# Nanobody recognition of a Roseateles plasmid stabilization protein

The target is a plasmid stabilization protein from Roseateles.

Target sequence: MKVCLHVEAQSDLLSIRKYIAARNQRRASSFVRELLDKIEGLAQMGDSFPVIARYARSGLRRRIHGNYQIIYRVFEEENTVDVLYVLHTSRDNVAFLAAWE

Starting nanobody sequence, numbered sequentially rather than by an antibody scheme: EVQLVESGGGLVQPGGSLRLSCAASGFTIHSYAMSWVRQAPGKGLEWIGRIFAFGITVYNPSLKSLVTISRDNSKNTLYLQMNSLRAEDTATYYCAKDKDDGTLSKNWVDEIDYWGQGTTVTVSS

All complexes described here are modeled, and all binding outcomes are predictions rather than measurements.

## 1. Gly55→Asn

According to the structural model, Gly55→Asn increases binding to the target. This CDR2 position only grazes target Val3, as either glycine or asparagine, so the contacts do not explain the gain. Asn55 is carried forward.

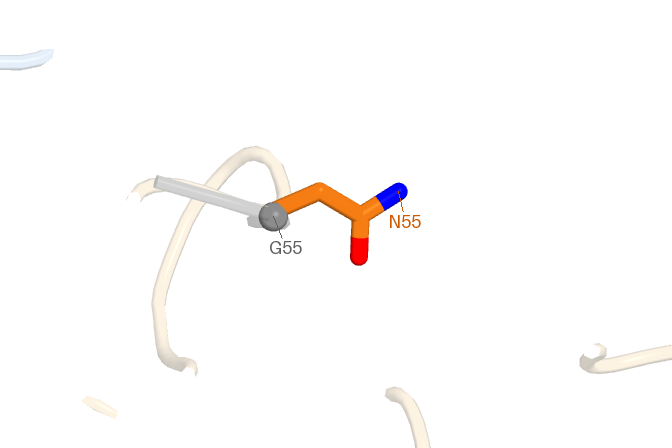
Gly55→Asn, with the old side chain gray and the new one orange; target residues, blue in close-ups, are too distant to appear here. In every panel, a dashed line is a polar contact in that particular model; some don't hold up in repeat predictions, and the text doesn't count them.

## 2. Asn55→Ile, Ile56→Thr and Tyr59→Met

With Asn55→Ile, Ile56→Thr and Tyr59→Met in CDR2, predicted binding weakens sharply, and the nanobody cannot be placed reliably. In the best design so far, which is retained, Ile56 lies against target Val3, Leu5, Leu36, Ile39 and Glu40, and Tyr59 against target Cys4. A smaller, polar threonine probably suits the largely hydrophobic patch around position 56 poorly, but the three effects cannot be separated.

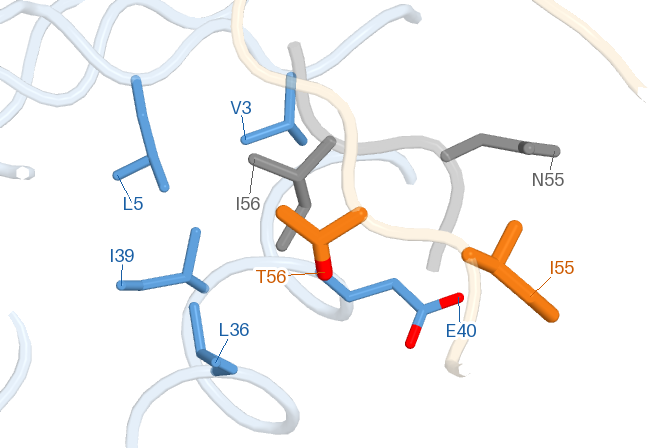
Ile56→Thr and Asn55→Ile, with target Val3, Leu5, Leu36, Ile39 and Glu40.

## 3. Phe54→Tyr, Asp101→Ser and Leu104→Pro

Upon Phe54→Tyr, Asp101→Ser and Leu104→Pro, the complex is predicted to form less readily. In CDR2, Phe54 touches target Leu36, Asp37 and Glu40, whereas tyrosine keeps only the last. In CDR3, the neutral Ser101 gives up a salt bridge to target Arg33, and position 104 moves from target Leu13 and Leu14 to Gln10 and Leu14. Binder Thr103 gains contact with target Arg17. Any of the losses may contribute, and none of the substitutions is kept.

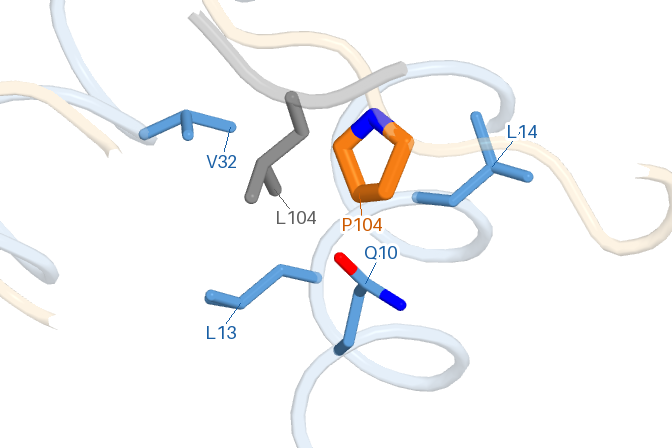
Leu104→Pro, with target Gln10, Leu13, Leu14 and Val32.

## 4. Arg50→Gln

The predicted effect of Arg50→Gln on binding, judged against the best design so far, is a large reduction. No dependable binding orientation emerges. Arg50, in CDR2, only brushes target Gln10, too little to explain the result. The long, charged side chain may support the neighboring loops, and it stays.

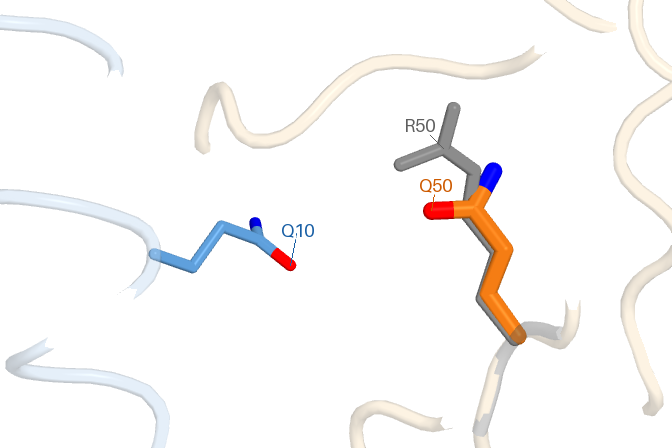
Arg50→Gln beside target Gln10, with the variant laid onto the earlier design's pose.

## 5. Tyr59→Arg

When Tyr59→Arg is put into the binder, predicted affinity for the target falls. Arginine exchanges packing against target Cys4 for a salt bridge with target Glu78. Binder Leu66, Ser105 and Lys106 gain contacts with target Glu78, Gln10 and Leu14, respectively, but framework Lys64 loses its salt bridge to target Asp82. The new interactions apparently do not repay the losses, and Tyr59 remains.

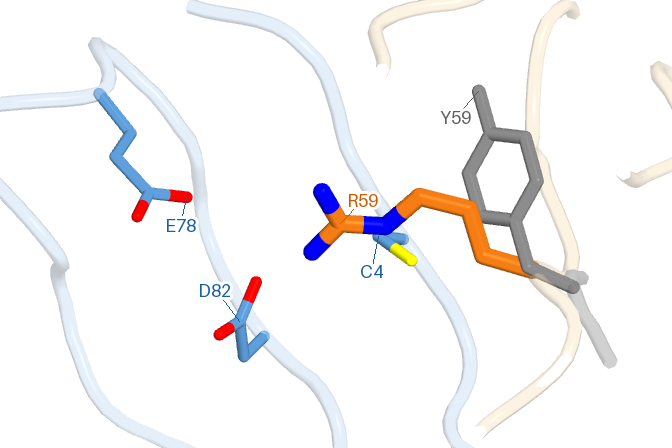
Tyr59→Arg, with target Cys4, Glu78 and Asp82.

## 6. Ile56→Leu

The binder is altered by Ile56→Leu, and its modeled grip on the target loosens. Leucine still meets target Val3, Leu36, Ile39 and Glu40, but no longer Leu5. The two isomers differ in where they branch, which suggests that this patch between strand and helix selects for shape as well as hydrophobicity. Ile56 is retained.

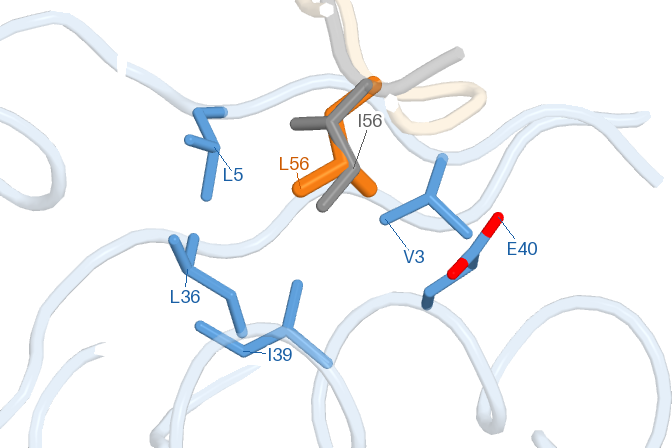
Ile56→Leu, with target Val3, Leu5, Leu36, Ile39 and Glu40.

## 7. Phe54→His

According to the structural model, Phe54→His increases binding. Histidine preserves the packing against target Leu36, Asp37 and Glu40 and adds a hydrogen bond to that aspartate. Binder Thr103 also gains a hydrogen bond to target Arg33. A flat ring with polar nitrogens plausibly suits this partly acidic helix face better than a hydrocarbon ring does. His54 joins Asn55 in the best design so far.

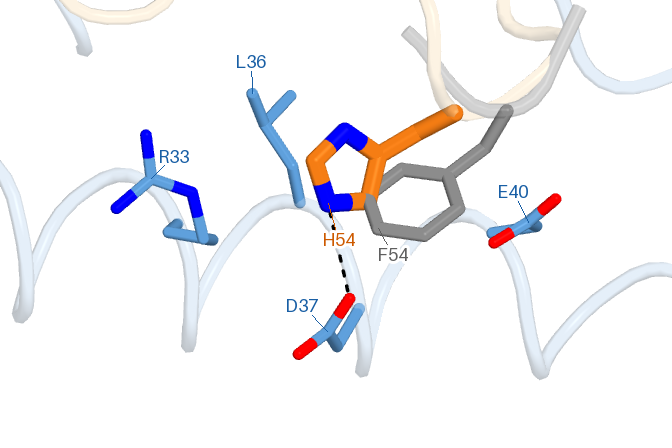
Phe54→His, with target Arg33, Leu36, Asp37 and Glu40.

## 8. Val58→Thr

With Val58→Thr, predicted binding weakens greatly. Val58, in CDR2, nestles against target Leu5, Val7 and Gln10. Threonine still touches target Leu5 and hydrogen-bonds to its backbone and to target Gln10, but loses target Val7. Binder His54, Lys64 and Thr103 also lose interactions with target Asp37, His6 and Arg33, respectively. The new hydrogen bonds may not cover the cost of lost packing and of removing water from a hydroxyl group. Val58 stays.

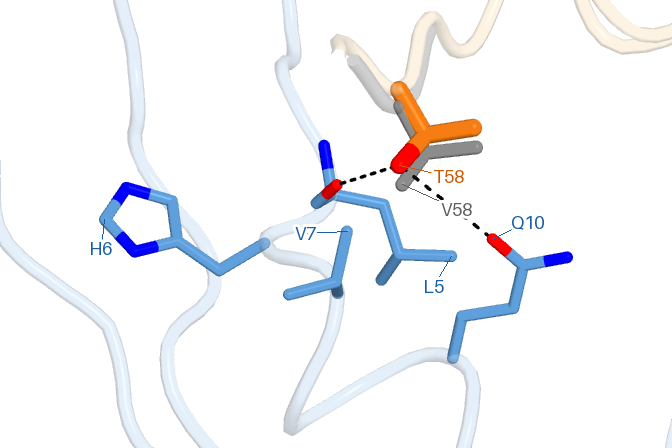
Val58→Thr, with target Leu5, His6, Val7 and Gln10.

## 9. Ile56→Thr, Leu104→Ile and Ser105→Ile

Upon Ile56→Thr, Leu104→Ile and Ser105→Ile, the complex is expected to form far less readily, and its geometry becomes uncertain. Beforehand, Leu104 only skims target Arg17 and Ser29, and Ser105 target Leu14. Removing the well-packed Ile56 is therefore the likeliest cause, as in variant 2, although neither variant isolates it. All three substitutions are dropped.

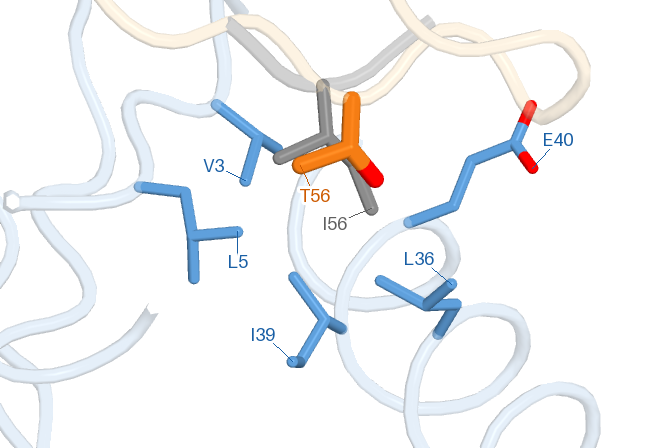
Ile56→Thr, with target Val3, Leu5, Leu36, Ile39 and Glu40.

## 10. Asp101→Tyr

The computed effect of Asp101→Tyr, judged against the best design so far, is a reduction in binding. The salt bridge to target Arg33 gives way to packing against target Arg33 and Leu36. Binder Leu104 gains target Leu13 and Leu14, but binder Thr103 loses its hold on target Val32 and Arg33, hydrogen bond included. The bulky neutral ring seems a poor exchange for these polar interactions, and Asp101 is kept.

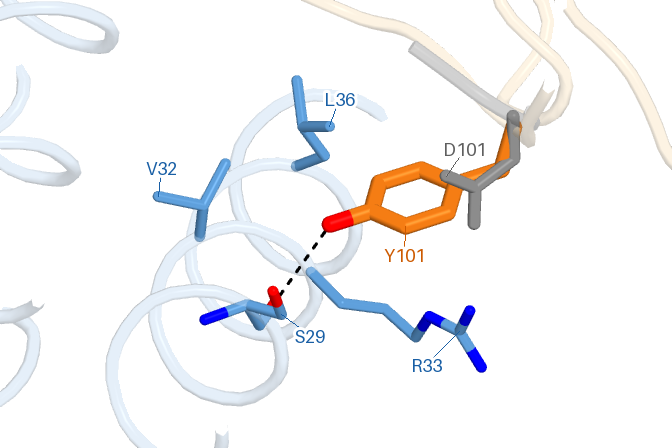
Asp101→Tyr, with target Ser29, Val32, Arg33 and Leu36.

## 11. Tyr59→Glu

When Tyr59→Glu is introduced, predicted affinity falls steeply. Glutamate leaves target Cys4 and forms a salt bridge with target Lys2. Although binder Leu104 gains target Leu13 and Leu14, binder Phe52, Lys64 and Thr103 lose interactions with target Leu5, His6 and Val32, respectively. Either charge at position 59 thus finds a partner, yet neither appears to replace the ring's packing. Tyr59 stays.

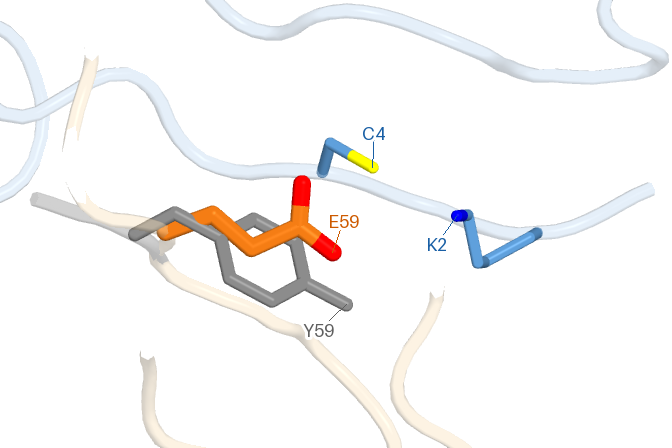
Tyr59→Glu, with target Lys2 and Cys4.

## 12. Val58→Gln

The binder is altered by Val58→Gln. Its predicted grip is thereby loosened severely, and the model settles on no trustworthy arrangement. Glutamine is longer and more polar than the valine that fits against target Leu5, Val7 and Gln10. Together with the threonine result, this suggests a preference for a compact nonpolar side chain, and valine remains.

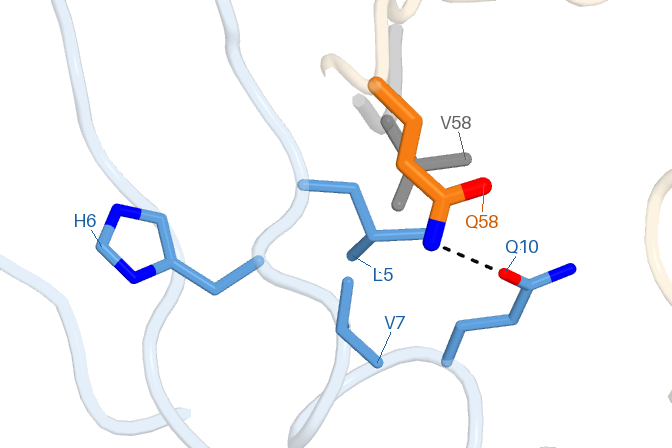
Val58→Gln, with target Leu5, His6, Val7 and Gln10.

## 13. Thr103→Ser, Leu104→Ser and Asn107→Leu

According to the structural model, Thr103→Ser, Leu104→Ser and Asn107→Leu together increase binding. Where Asn107 has no lasting contact, leucine rests against target Arg17, Ser29 and Val32. Position 103 gives up target Arg17, Val32 and Arg33 for a light touch on Ser29, and position 104 loses its marginal contacts.

Elsewhere, binder Arg50 and His54 gain hydrogen bonds to target Gln10 and Arg33, respectively, and binder Ser105 meets target Ser29. The Lys64 hydrogen bond to target His6 and the Asp101 salt bridge to target Arg33 disappear. CDR3 seems to rearrange around a new hydrophobic anchor, though this variant cannot assign credit to one substitution. All three are carried forward.

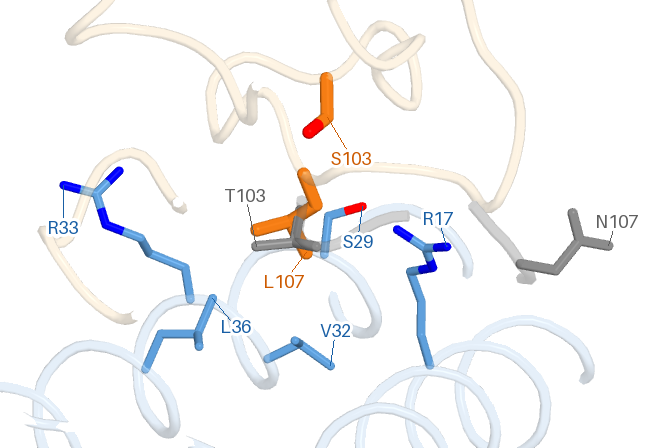
Thr103→Ser and Asn107→Leu, with target Arg17, Ser29, Val32, Arg33 and Leu36 and the old binder laid onto the new pose.

## 14. Gly102→Asp, Ser103→Thr and Ser104→Leu

With Gly102→Asp, Ser103→Thr and Ser104→Leu in CDR3, modeled binding weakens sharply. Position 102 makes no stable contact in either form, and the faint contact of position 103 moves from target Ser29 to Leu36. Leu104 now lies against target Val32 and Leu36, but binder Arg50 loses its hydrogen bond to target Gln10, and His54 loses both bonding and packing with target Arg33. The added packing may come at their expense, and the variant is set aside.

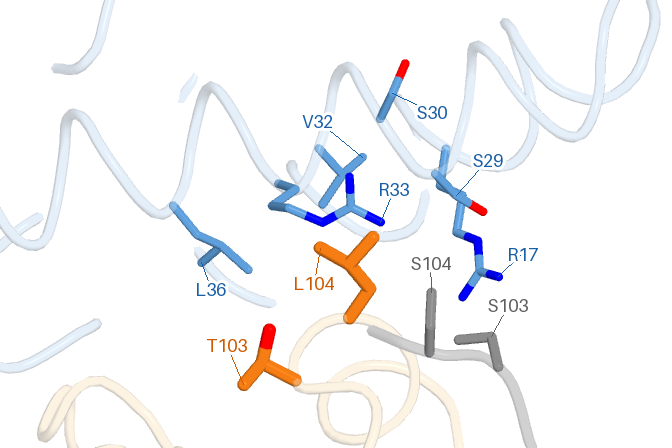
Ser104→Leu and Ser103→Thr, with target Arg17, Ser29, Ser30, Val32, Arg33 and Leu36 and the old binder laid onto the new pose.

## 15. Ser104→Leu

Upon Ser104→Leu alone, the complex is predicted to form much less readily. Unlike serine, leucine reaches target Leu36, and the nanobody shifts. Binder Lys64 and Trp108 gain packing with target His6 and Arg17, respectively, but Arg50 loses its hydrogen bond to target Gln10, and Phe52 parts from target Leu5 and Gln10. Ser104, which is kept, therefore matters in this loop despite lacking a persistent contact, perhaps because its small size lets the other residues seat properly.

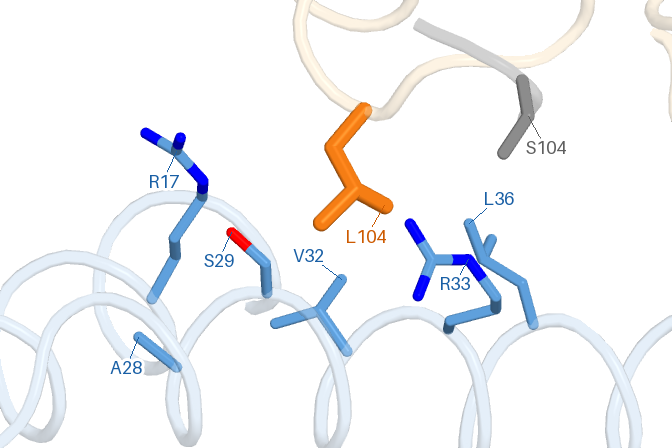
Ser104→Leu, with target Arg17, Ala28, Ser29, Val32, Arg33 and Leu36 and the old binder laid onto the new pose.

## 16. Tyr59→Thr

The predicted effect of Tyr59→Thr, judged against the best design so far, is a large reduction in binding. Threonine loses target Cys4 and only grazes target Leu5 and Val7, while binder His54 disengages from target Arg33. Arginine, glutamate and threonine all forfeit the cysteine contact, which points to the value of tyrosine's broad ring on the target strand.

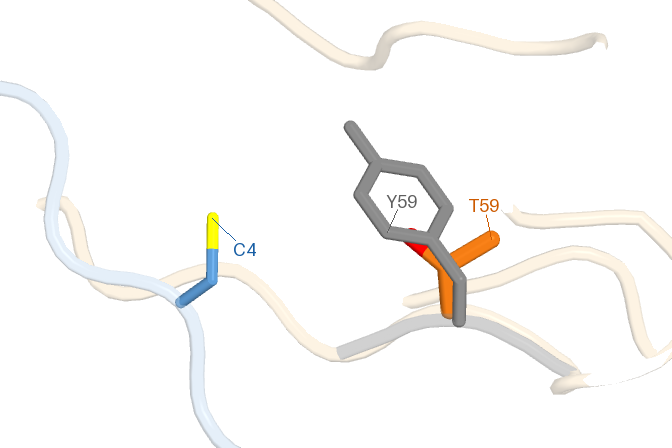
Tyr59→Thr, with target Cys4.

## What the target wants from a binder

The best design overall is variant 13, which carries Phe54→His, Gly55→Asn, Thr103→Ser, Leu104→Ser and Asn107→Leu. Its interface is confidently modeled, and its predicted binding ranks far above that of the starting design.

Final sequence: EVQLVESGGGLVQPGGSLRLSCAASGFTIHSYAMSWVRQAPGKGLEWIGRIFAHNITVYNPSLKSLVTISRDNSKNTLYLQMNSLRAEDTATYYCAKDKDDGSSSKLWVDEIDYWGQGTTVTVSS

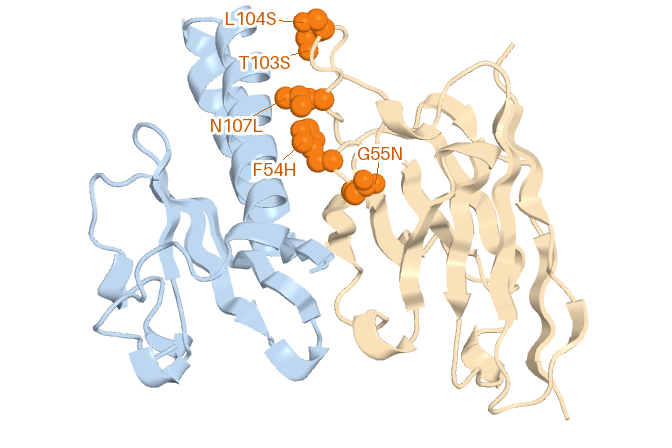
The final complex, with the target pale blue, the binder pale orange and side chains that differ from the start as orange spheres.

The predictions favor a CDR2 that pairs with the target strand, through backbone hydrogen bonds from Thr57 to target Val3 and Leu5. Around this pairing they prefer β-branched, nonpolar Ile56 and Val58, aromatic Tyr59 against target Cys4, and a hydrogen-bonding ring, His54, beside target Arg33 and Asp37. Asn55 is preferred to glycine for reasons that remain unclear. Binder Arg50 and Phe52 engage target Gln10, while framework Pro61 and Lys64 meet target Val7 and Asp82.

In CDR3, the favored combination has small serines at 103 and 104, with hydrophobic Leu107 and Trp108 against the target helices. Asp101 then forms a salt bridge with target Arg17 and a hydrogen bond with target Ser29.

The predictions disfavor polar side chains at binder position 58, altered branching at 56, charged or small residues at 59, glutamine at 50, tyrosine at 101 in the earlier loop, and leucine at 104 in the final one. Several of these add a salt bridge, hydrogen bond or packing contact, so a new interaction is best weighed against those it displaces.